Reshaping an antibody interface against a Costars domain protein

Our target is a Costars domain-containing protein from Agaricales: MRWRFEVRVRTLFLLQMSLNTAHEIEILKNAIKDNGTTGSDGKKSVAYGILFDKTANTLEALNGTLRAAKRQKKVAFDAELLMMPRDKDVQVTLLED

Our starting binder is an antibody Fv: VH: EVQLQQSGAELVRPGALVKLSCKASGFNFRIYLMHWVKQRPEQGLELIGWILPLVGIAIYDPKFQDKASITADTSSNTAYLQLSSLTSEDTAVYYCARSSFGSLFYWGQGTTLTVSS VL: DIKMTQSPSSMSASLGESVTITCKASRDVDDFFSWYQQKPWKSPKTLIYYADALLDGVPSRFSGSGSGQDYSLTISSLESDDTATYYCLQNYLGLATFGSGTKLELK

Predicted structure:
């Protein structure tokens, strides 16, 4: 059945996406914790420009990691795409440690 | 420093079988999809298929289901593309590529296969 | 099977101009969409992923846009180094389909 092939392909594709992003999201979370400031809600936030500089040698695609983390509700920020220098001051908040 | 180093050019006769290799370094080979892409002279790019080395399962575009066999050796961090029953239509450059976020971020240098009678 | 329609197949443009290349997928691909540049005798190079995210090191005069079925690549302020063939790729559900390519030549 073609639907069983498509389910198998989708399952393997999603598995590798999950495995690939887990390590990168941990790097992102640590960068937010190490360089951020604690807000009145008790959560750490950091400017995108600081993340851009601090992860330059550890994340191959910061925006990809940010989008994956946002979709998993692990970080929050007000944009679909952050760009330097335009968005250097946009705050990225850690939602889940 | 992700690198994909492909095997050298091949000149083969019709009906033969060839096995191309792609040696990976600089990342965890087991958990990334390794893709194989075909490009005939002056033509576009075609997906052949991909493998997830962790489980050793390969997925093929239907056009290549009976032409290609994709394998991976996690002990040597090497992916392989085997092509059978070669014809002139198989003359092409073959690329391996590793994905990130569903896109092919890293490409090998390509292997030229020439099938000549 | 997701079909990709890339247009135009070729184009000529002058230095400093802005050009747009389009790709249409036969179904919604949920932003699993990327753009590649290939120069003669070289491997493809990734420009844009997730429809509009620039890969690090790619000049900002390249931009991607679109969603659903309709995607575009815009190259502003064309330079001679932009002479190449450009390909789109959808990768929804893990069975990737390339566009047929757009050959860009500078006058």
């Amino acid at each position: 059945m073609r639907w069983r092939f498509e389910v198998r392909v989708r399952t393997l594709f999603l598995l590798q996406m999950s495995l690939n992003t887990a390590h990168e999201i941990e790097i992102l979370k640590n960068a937010i914790k190490d360089n951020g400031t604690t807000g009145s809600d008790g959560k750490k936030s950091v400017a995108y420009g600081i993340l851009f500089d601090k992860t330059a040698n550890t994340l191959e695609a910061l925006n990809g990691t940010l989008r994956a983390a946002k979709r998993q509700k692990k970080v929050a920020f007000d944009a679909e795409l952050l760009m330097m220098p335009r968005d250097k001051d946009v705050q990225v908040t850690l939602l889940e440690d | 420093e992700v690198q994909l180093q492909q095997s050298g050019a091949e000149l083969v006769r019709p009906g033969a079988l060839v096995k191309l290799s792609c040696k990976a370094s600089g990342f965890n080979f087991r958990i990334y999809l390794m893709h194989w892409v075909k490009q005939r002279p002056e033509q576009g790019l075609e997906l052949i298929g991909w493998i997830l080395p962790l489980v050793g399962i390969a997925i093929y575009d239907p056009k290549f289901q009976d032409k290609a066999s994709i394998t991976a050796d996690t002990s040597s961090n090497t992916a392989y593309l085997q092509l059978s029953s070669l014809t002139s239509e198989d003359t092409a450059v073959y690329y391996c590529a590793r994905s990130s976020f569903g896109s092919l971020f890293y490409w090998g240098q390509g292997t030229t296969l020439t099938v000549s009678s | 099977d997701i079909k990709m329609t890339q247009s135009p197949s070729s184009m000529s443009a002058s230095l400093g101009e802005s050009v747009t290349i389009t790709c249409k997928a036969s179904r919604d691909v949920d932003d699993f969409f990327s753009w590649y540049q290939q120069k003669p005798w070289k491997s493809p190079k990734t420009l844009i992923y997730y429809a509009d995210a620039l890969l690090d090191g790619v000049p900002s005069r390249f931009s991607g846009s679109g969603s659903g079925q309709d995607y575009s690549l815009t190259i502003s302020s064309l330079e001679s180094d932009d002479t190449a063939t450009y390909y789109c790729l959808q990768n929804y559900l893990g069975l990737a389909t390339f566009g047929s390519g757009t050959k860009l030549e500078l006058k």

Binder residues are labelled HC for heavy chain or LC for light chain, numbered sequentially along each, and unlabelled residues are the target's. Every structure and outcome here is a computed prediction, untested by experiment.

The site has two parts. A helical stretch presents Phe5, Val9, Leu12, Phe13 and Leu19 alongside polar Gln16 and Asn20, while a loop and helix run from acidic Glu60 through small Ala61 and Gly64 to basic Arg67. Each step alters the best design so far, which we call the parent.

We begin with LC N91M and LC G94L. LC Asn91 rests against Phe13, and LC Gly94 grazes Val9 and Phe13. The pair is predicted to render the binder far less potent at binding than the parent, so we drop it. No reliable pose emerges, leaving no contacts to explain why.

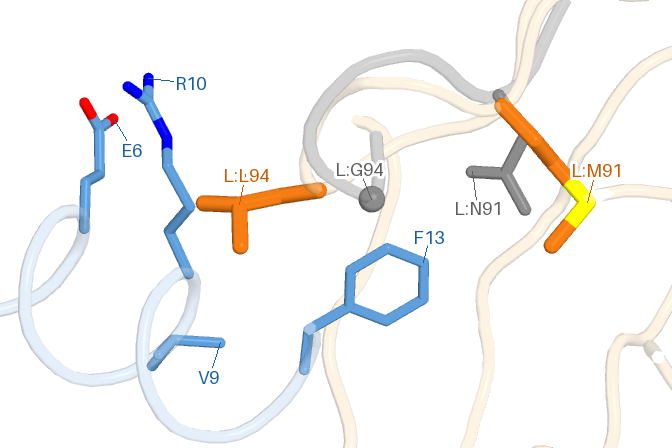
LC G94L and LC N91M near Val9, Arg10 and Phe13, with old side chains gray, new ones orange and target residues blue. Here and below, any dashes link polar atoms that lie close in one sampled model; some don't hold up in repeat predictions, and the text doesn't count them.

Next, HC F101H replaces a ring lying against Thr21, Ala61, Gly64 and Thr65. This variant is predicted to show stronger binding than the parent, and we keep it. The histidine stays against Gly64 and hydrogen bonds to Glu24, suggesting that a polar ring suits this spot beside an acid.

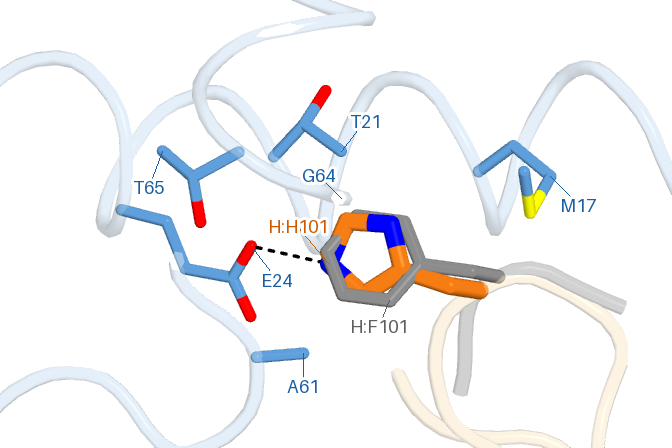
HC F101H among Thr21, Glu24, Ala61, Gly64 and Thr65.

Now take HC Y32W, HC I57S, HC G102V and LC G94I together. HC Tyr32 contacts Asn20, HC Ile57 contacts Leu12, and both glycines skim the surface around Phe13. The prediction is strongly unfavorable, and the parent stands. The serine hardly reaches Leu12, the valine takes over Gly64 from HC His101, and HC Ser100 loses its hydrogen bond to Glu60. Crowding of the third heavy loop may contribute, though no replacement is isolated.

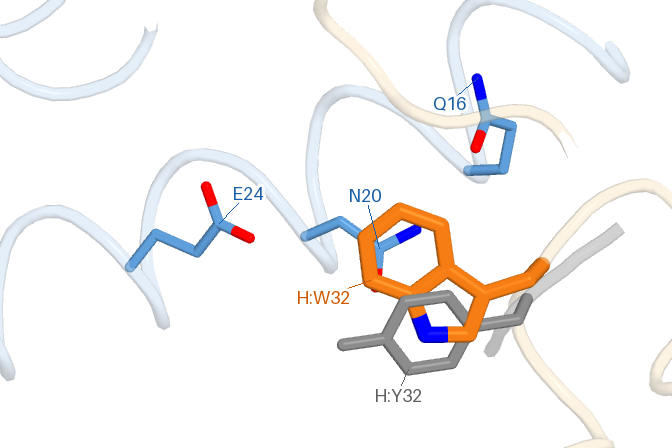
HC Y32W beside Gln16, Asn20 and Glu24.

HC L52F and LC A53L change a leucine resting on Gln16 and an alanine just brushing Asn63 and Leu81. With both engineered in, the target is predicted to find the binder a tighter partner, and both carry forward. The phenylalanine covers Leu15 as well as Gln16, and the new leucine meets Asn63 and Arg67. Either or both may fill spare room, outweighing some contacts lost elsewhere.

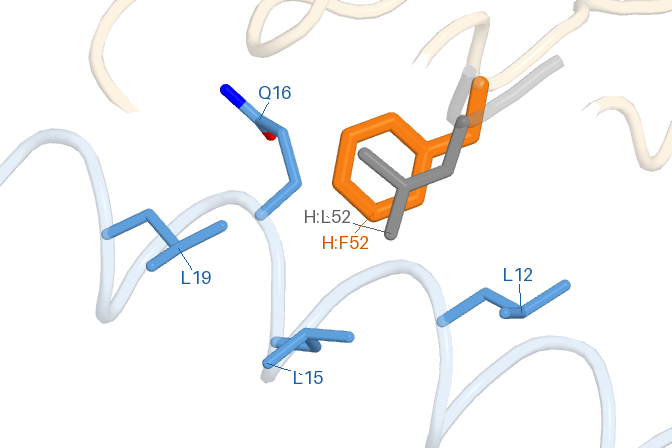
HC L52F with Leu12, Leu15, Gln16 and Leu19.

HC R98K replaces the arginine that forms a salt bridge with Glu60. It is expected to leave the binder about as potent at binding as the parent, which we retain. Lysine makes the same bridge, so either positive side chain seems to serve.

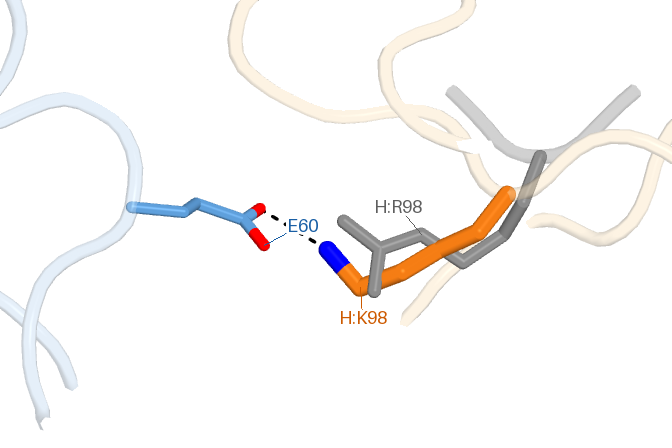
HC R98K opposite Glu60.

HC F105G removes a ring that sits against Glu60 and Ala61. The variant is expected to show stronger binding, and it becomes the parent. Glycine makes no lasting contact, but HC Ile31 now meets Leu19 and His23, and HC Tyr32 hydrogen bonds to Glu24. Perhaps shedding bulk here lets the first heavy loop settle against the target.

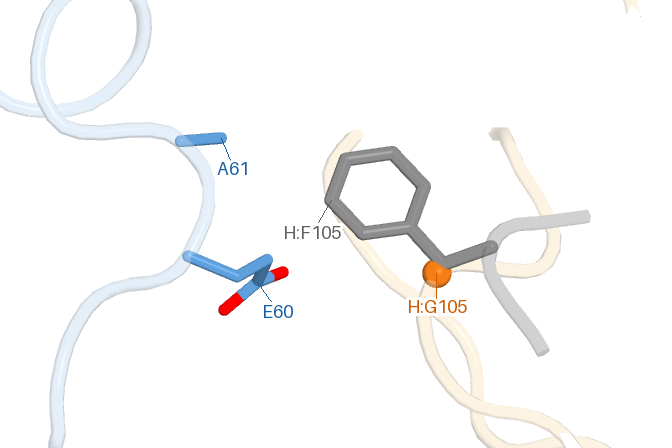
HC F105G beside Glu60 and Ala61.

LC N91F puts a ring in place of the asparagine against Phe13. The computed effect is unfavorable, so the asparagine stays. Although aromatic rings often pair well, this one only grazes Phe13, possibly because it is too large to fit the same way.

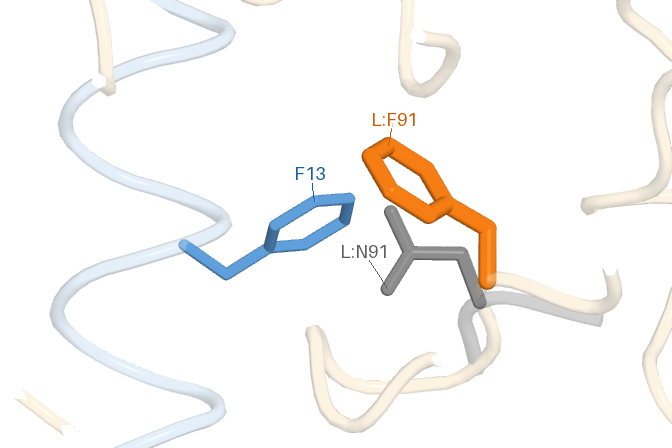
LC N91F next to Phe13.

HC I31F replaces the isoleucine lying on Leu19 and His23. The target is predicted to find this binder a looser partner, and we set it aside. The phenylalanine's backbone hydrogen bonds to Asn20, but the isoleucine's packing is gone, as is the bond from HC Tyr32 to Glu24. A branched aliphatic shape probably fits this helix better.

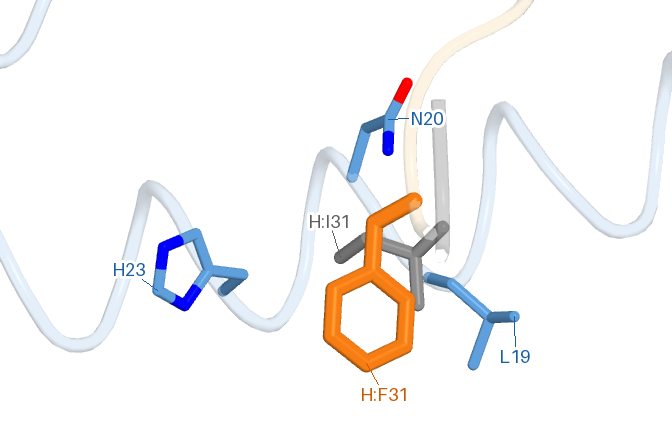
HC I31F with Leu19, Asn20 and His23.

HC L54F enlarges a residue that scarcely reaches Leu19. It gives a binder of much the same predicted binding potency, so the parent remains. The ring does settle on Leu19, but added contact evidently need not bring a gain.

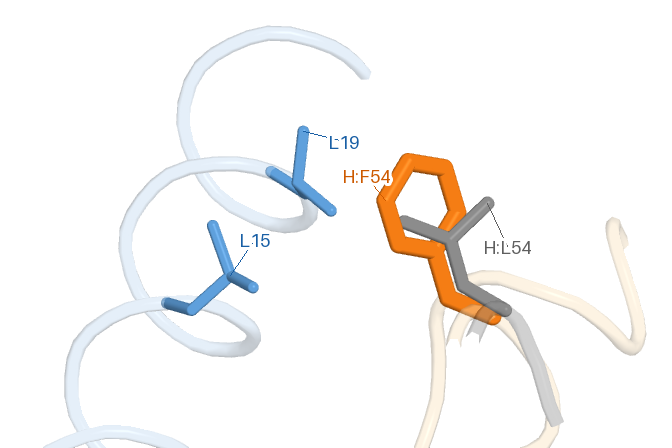
HC L54F near Leu15 and Leu19.

The next step combines LC Y49F, LC Y50W, LC L93I and LC G94M. LC Tyr49 lies on Ala61 and Gly64 and hydrogen bonds to their backbone, and LC Leu93 contacts Arg10. LC Tyr50 skims Met17 and Arg67, as LC Gly94 does Val9 and Phe13. This variant is predicted to show weaker binding than the parent, and we discard it. Tryptophan gains Met17 and methionine gains Val9, but isoleucine lets go of Arg10, and phenylalanine lacks the hydroxyl for the backbone bonds. Those losses may contribute, though the four effects are entangled.

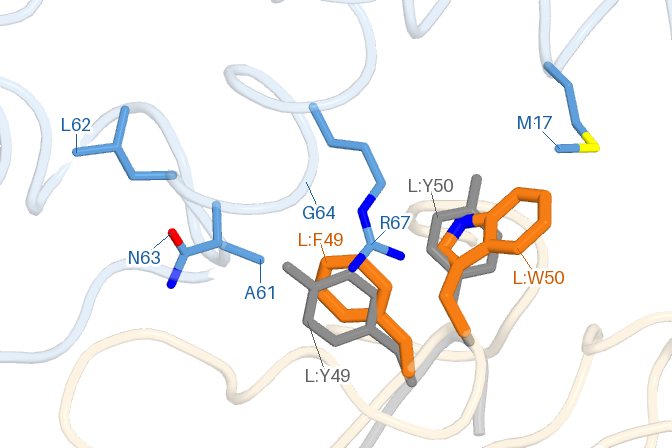
LC Y49F and LC Y50W with Met17, Ala61, Gly64 and Arg67.

Now consider LC G94M alone, at the glycine bordering Val9 and Phe13. The prediction is unfavorable, and the glycine stays. Methionine presses on both residues, while LC Asn91 loses its hold on Phe13. A bulky side chain here may displace its neighbor.

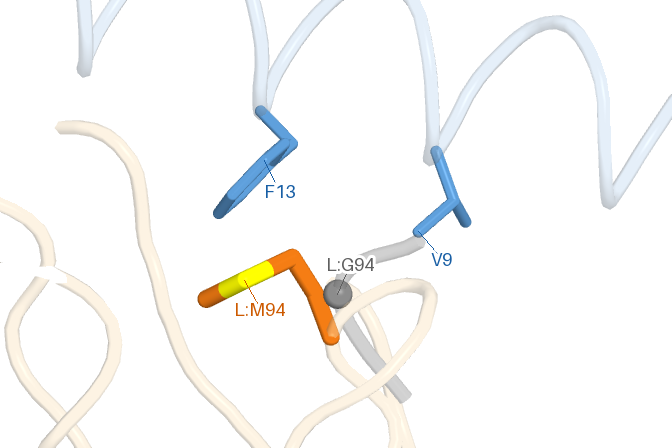
LC G94M beside Val9 and Phe13.

HC S99P comes with LC Y49D, LC Y50L and LC L55N. HC Ser99 hydrogen bonds to Gln16, LC Tyr49 holds Ala61 and Gly64, LC Tyr50 brushes Met17 and Arg67, and LC Leu55 rests on Glu60. The target is expected to find the result a looser partner, so none carries forward. The new residues make glancing contact at most, and the bonds from HC Ser100 to Glu60 and HC His101 to Glu24 disappear. New contacts by that histidine apparently cannot make up for the combined losses.

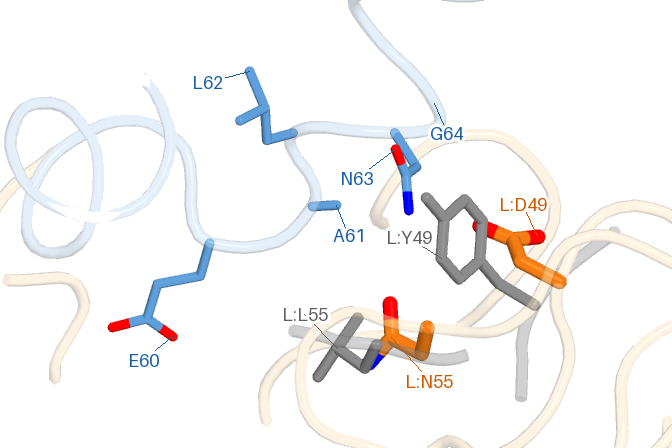
LC Y49D and LC L55N along the stretch from Glu60 to Gly64.

LC L55V shortens the leucine against Glu60. It is predicted to leave the binder about equally potent at binding, and the parent stands. Valine still reaches Glu60, which probably explains the tolerance.

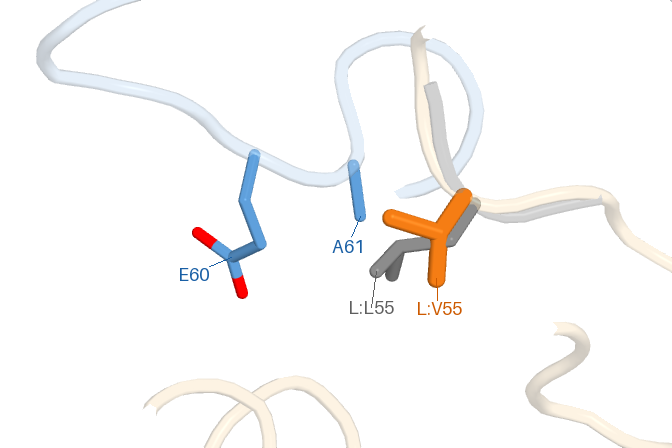
LC L55V beside Glu60 and Ala61.

LC L95M replaces the leucine touching Phe5. The variant is expected to bind on par with the parent, so we keep leucine. Methionine contacts Val9 instead, and LC Asn91 loses Phe13. One hydrophobic contact seems to substitute for another, and losing that Phe13 contact is apparently not always costly.

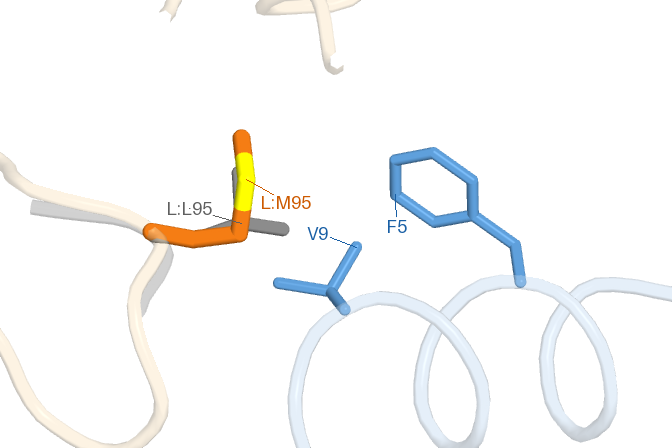
LC L95M with Phe5 and Val9.

Next come HC R30K, HC R98K, HC S99D and HC Y106H. HC Arg30 has no stable target contact, HC Arg98 bridges to Glu60, HC Ser99 bonds to Gln16, and HC Tyr106 both rests on and bonds to Glu60. The computed effect is favorable, and all four enter the parent. HC Lys98 and HC Asp99 preserve their predecessors' bonds, HC Lys30 stays free, and HC His106 only grazes Glu60. Meanwhile HC Ile31 adds packing on Asn20, HC Tyr32 on Glu24, and the HC Leu33 backbone bonds to Gln16. The set may help by seating the first heavy loop better, but no single replacement can claim the credit.

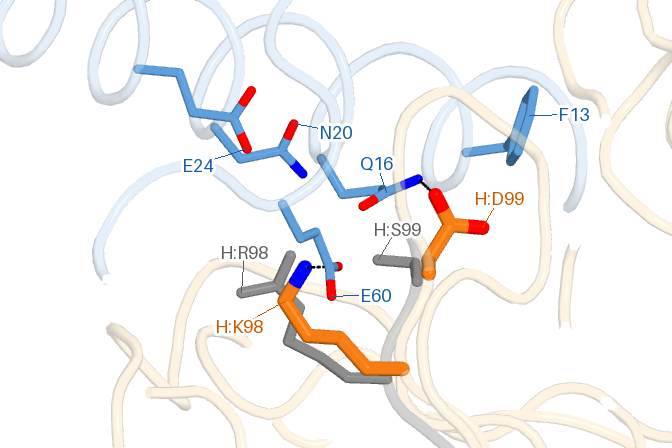
HC S99D and HC R98K with Gln16, Asn20, Glu24 and Glu60.

We then try HC I31S, HC D99Q, HC G105Y and LC L93Y. HC Ile31 covers Leu19, Asn20 and His23, HC Asp99 bonds to Gln16, HC Gly105 skims Glu60, and LC Leu93 contacts Arg10. The target is predicted to find this a far looser partner, and the parent remains. Serine makes only backbone bonds, glutamine trades Gln16 for Phe13, and HC Tyr32 loses Glu24. HC Tyr105 puts a ring back on Glu60 and Ala61. Together these may unseat the first heavy loop.

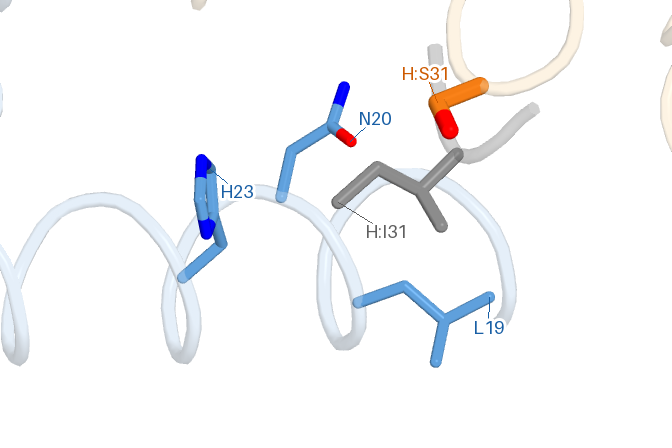
HC I31S near Leu19, Asn20 and His23.

Another step joins HC I31N, HC D99N, HC G102F and LC L95P. HC Ile31 and HC Asp99 start with those same contacts, HC Gly102 brushes Phe13 and Met17, and LC Leu95 touches Phe5. These replacements are predicted to render the binder far less potent at binding, and we drop them. HC Asn99 keeps the Gln16 bond and the phenylalanine lies on Phe13 and Met17, but HC Asn31 hardly meets the helix and proline abandons Phe5. Lost packing at several places plausibly outweighs the new ring's contacts.

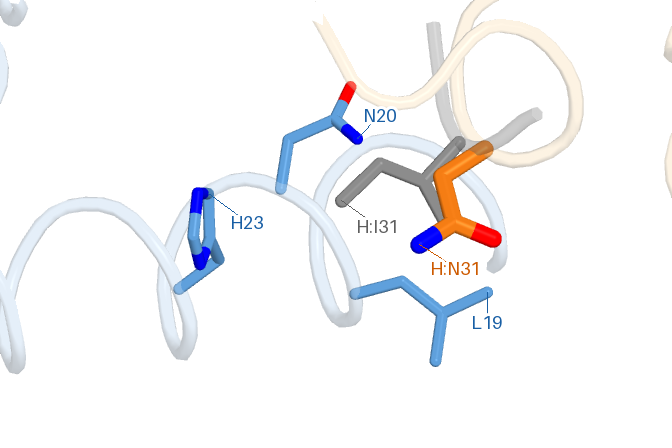
HC I31N beside Leu19, Asn20 and His23.

The best design overall, predicted to be far better than the start, carries HC R30K, L52F, R98K, S99D, F101H, F105G and Y106H, plus LC A53L: VH: EVQLQQSGAELVRPGALVKLSCKASGFNFKIYLMHWVKQRPEQGLELIGWIFPLVGIAIYDPKFQDKASITADTSSNTAYLQLSSLTSEDTAVYYCAKDSHGSLGHWGQGTTLTVSS VL: DIKMTQSPSSMSASLGESVTITCKASRDVDDFFSWYQQKPWKSPKTLIYYADLLLDGVPSRFSGSGSGQDYSLTISSLESDDTATYYCLQNYLGLATFGSGTKLELK

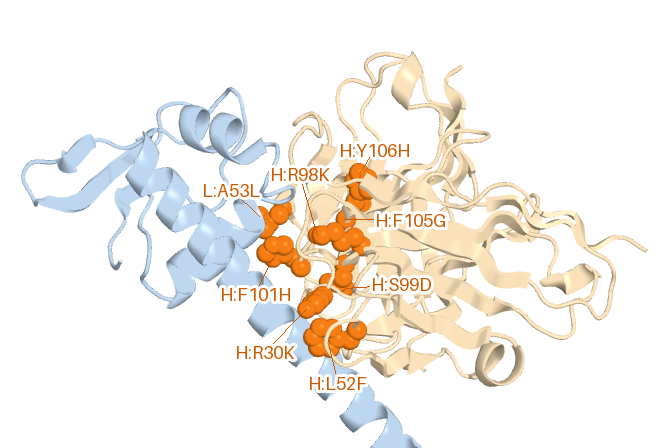
The final complex, with the target pale blue, the binder pale orange and side chains that differ from the start as orange spheres.

So what does this target want? Along its hydrophobic helical face, the predictions favor branched HC Ile31 on Leu19 and His23, with aromatic and aliphatic cover from HC Trp50, HC Phe52, HC Ile57, HC Ile59 and LC Phe32. They favor hydrogen bond partners for the polar groups: HC His101 and HC Tyr32 for Glu24, and HC Asp99 for Gln16. Across the site, the favored design meets Glu60 with HC Ser100 and a positive charge at HC position 98, the backbone of Ala61 and Gly64 with the hydroxyl of LC Tyr49, and Arg67 with acidic LC Asp52 and hydrophobic LC Leu53.

The predictions also favor leaving room, with glycine at HC position 105 and LC position 94 and compact asparagine at LC position 91. They argue against bulk there, and against giving up HC Ile31. Enlarging HC Gly102 or replacing LC Tyr49 also looks unpromising, though that evidence comes only from combined replacements.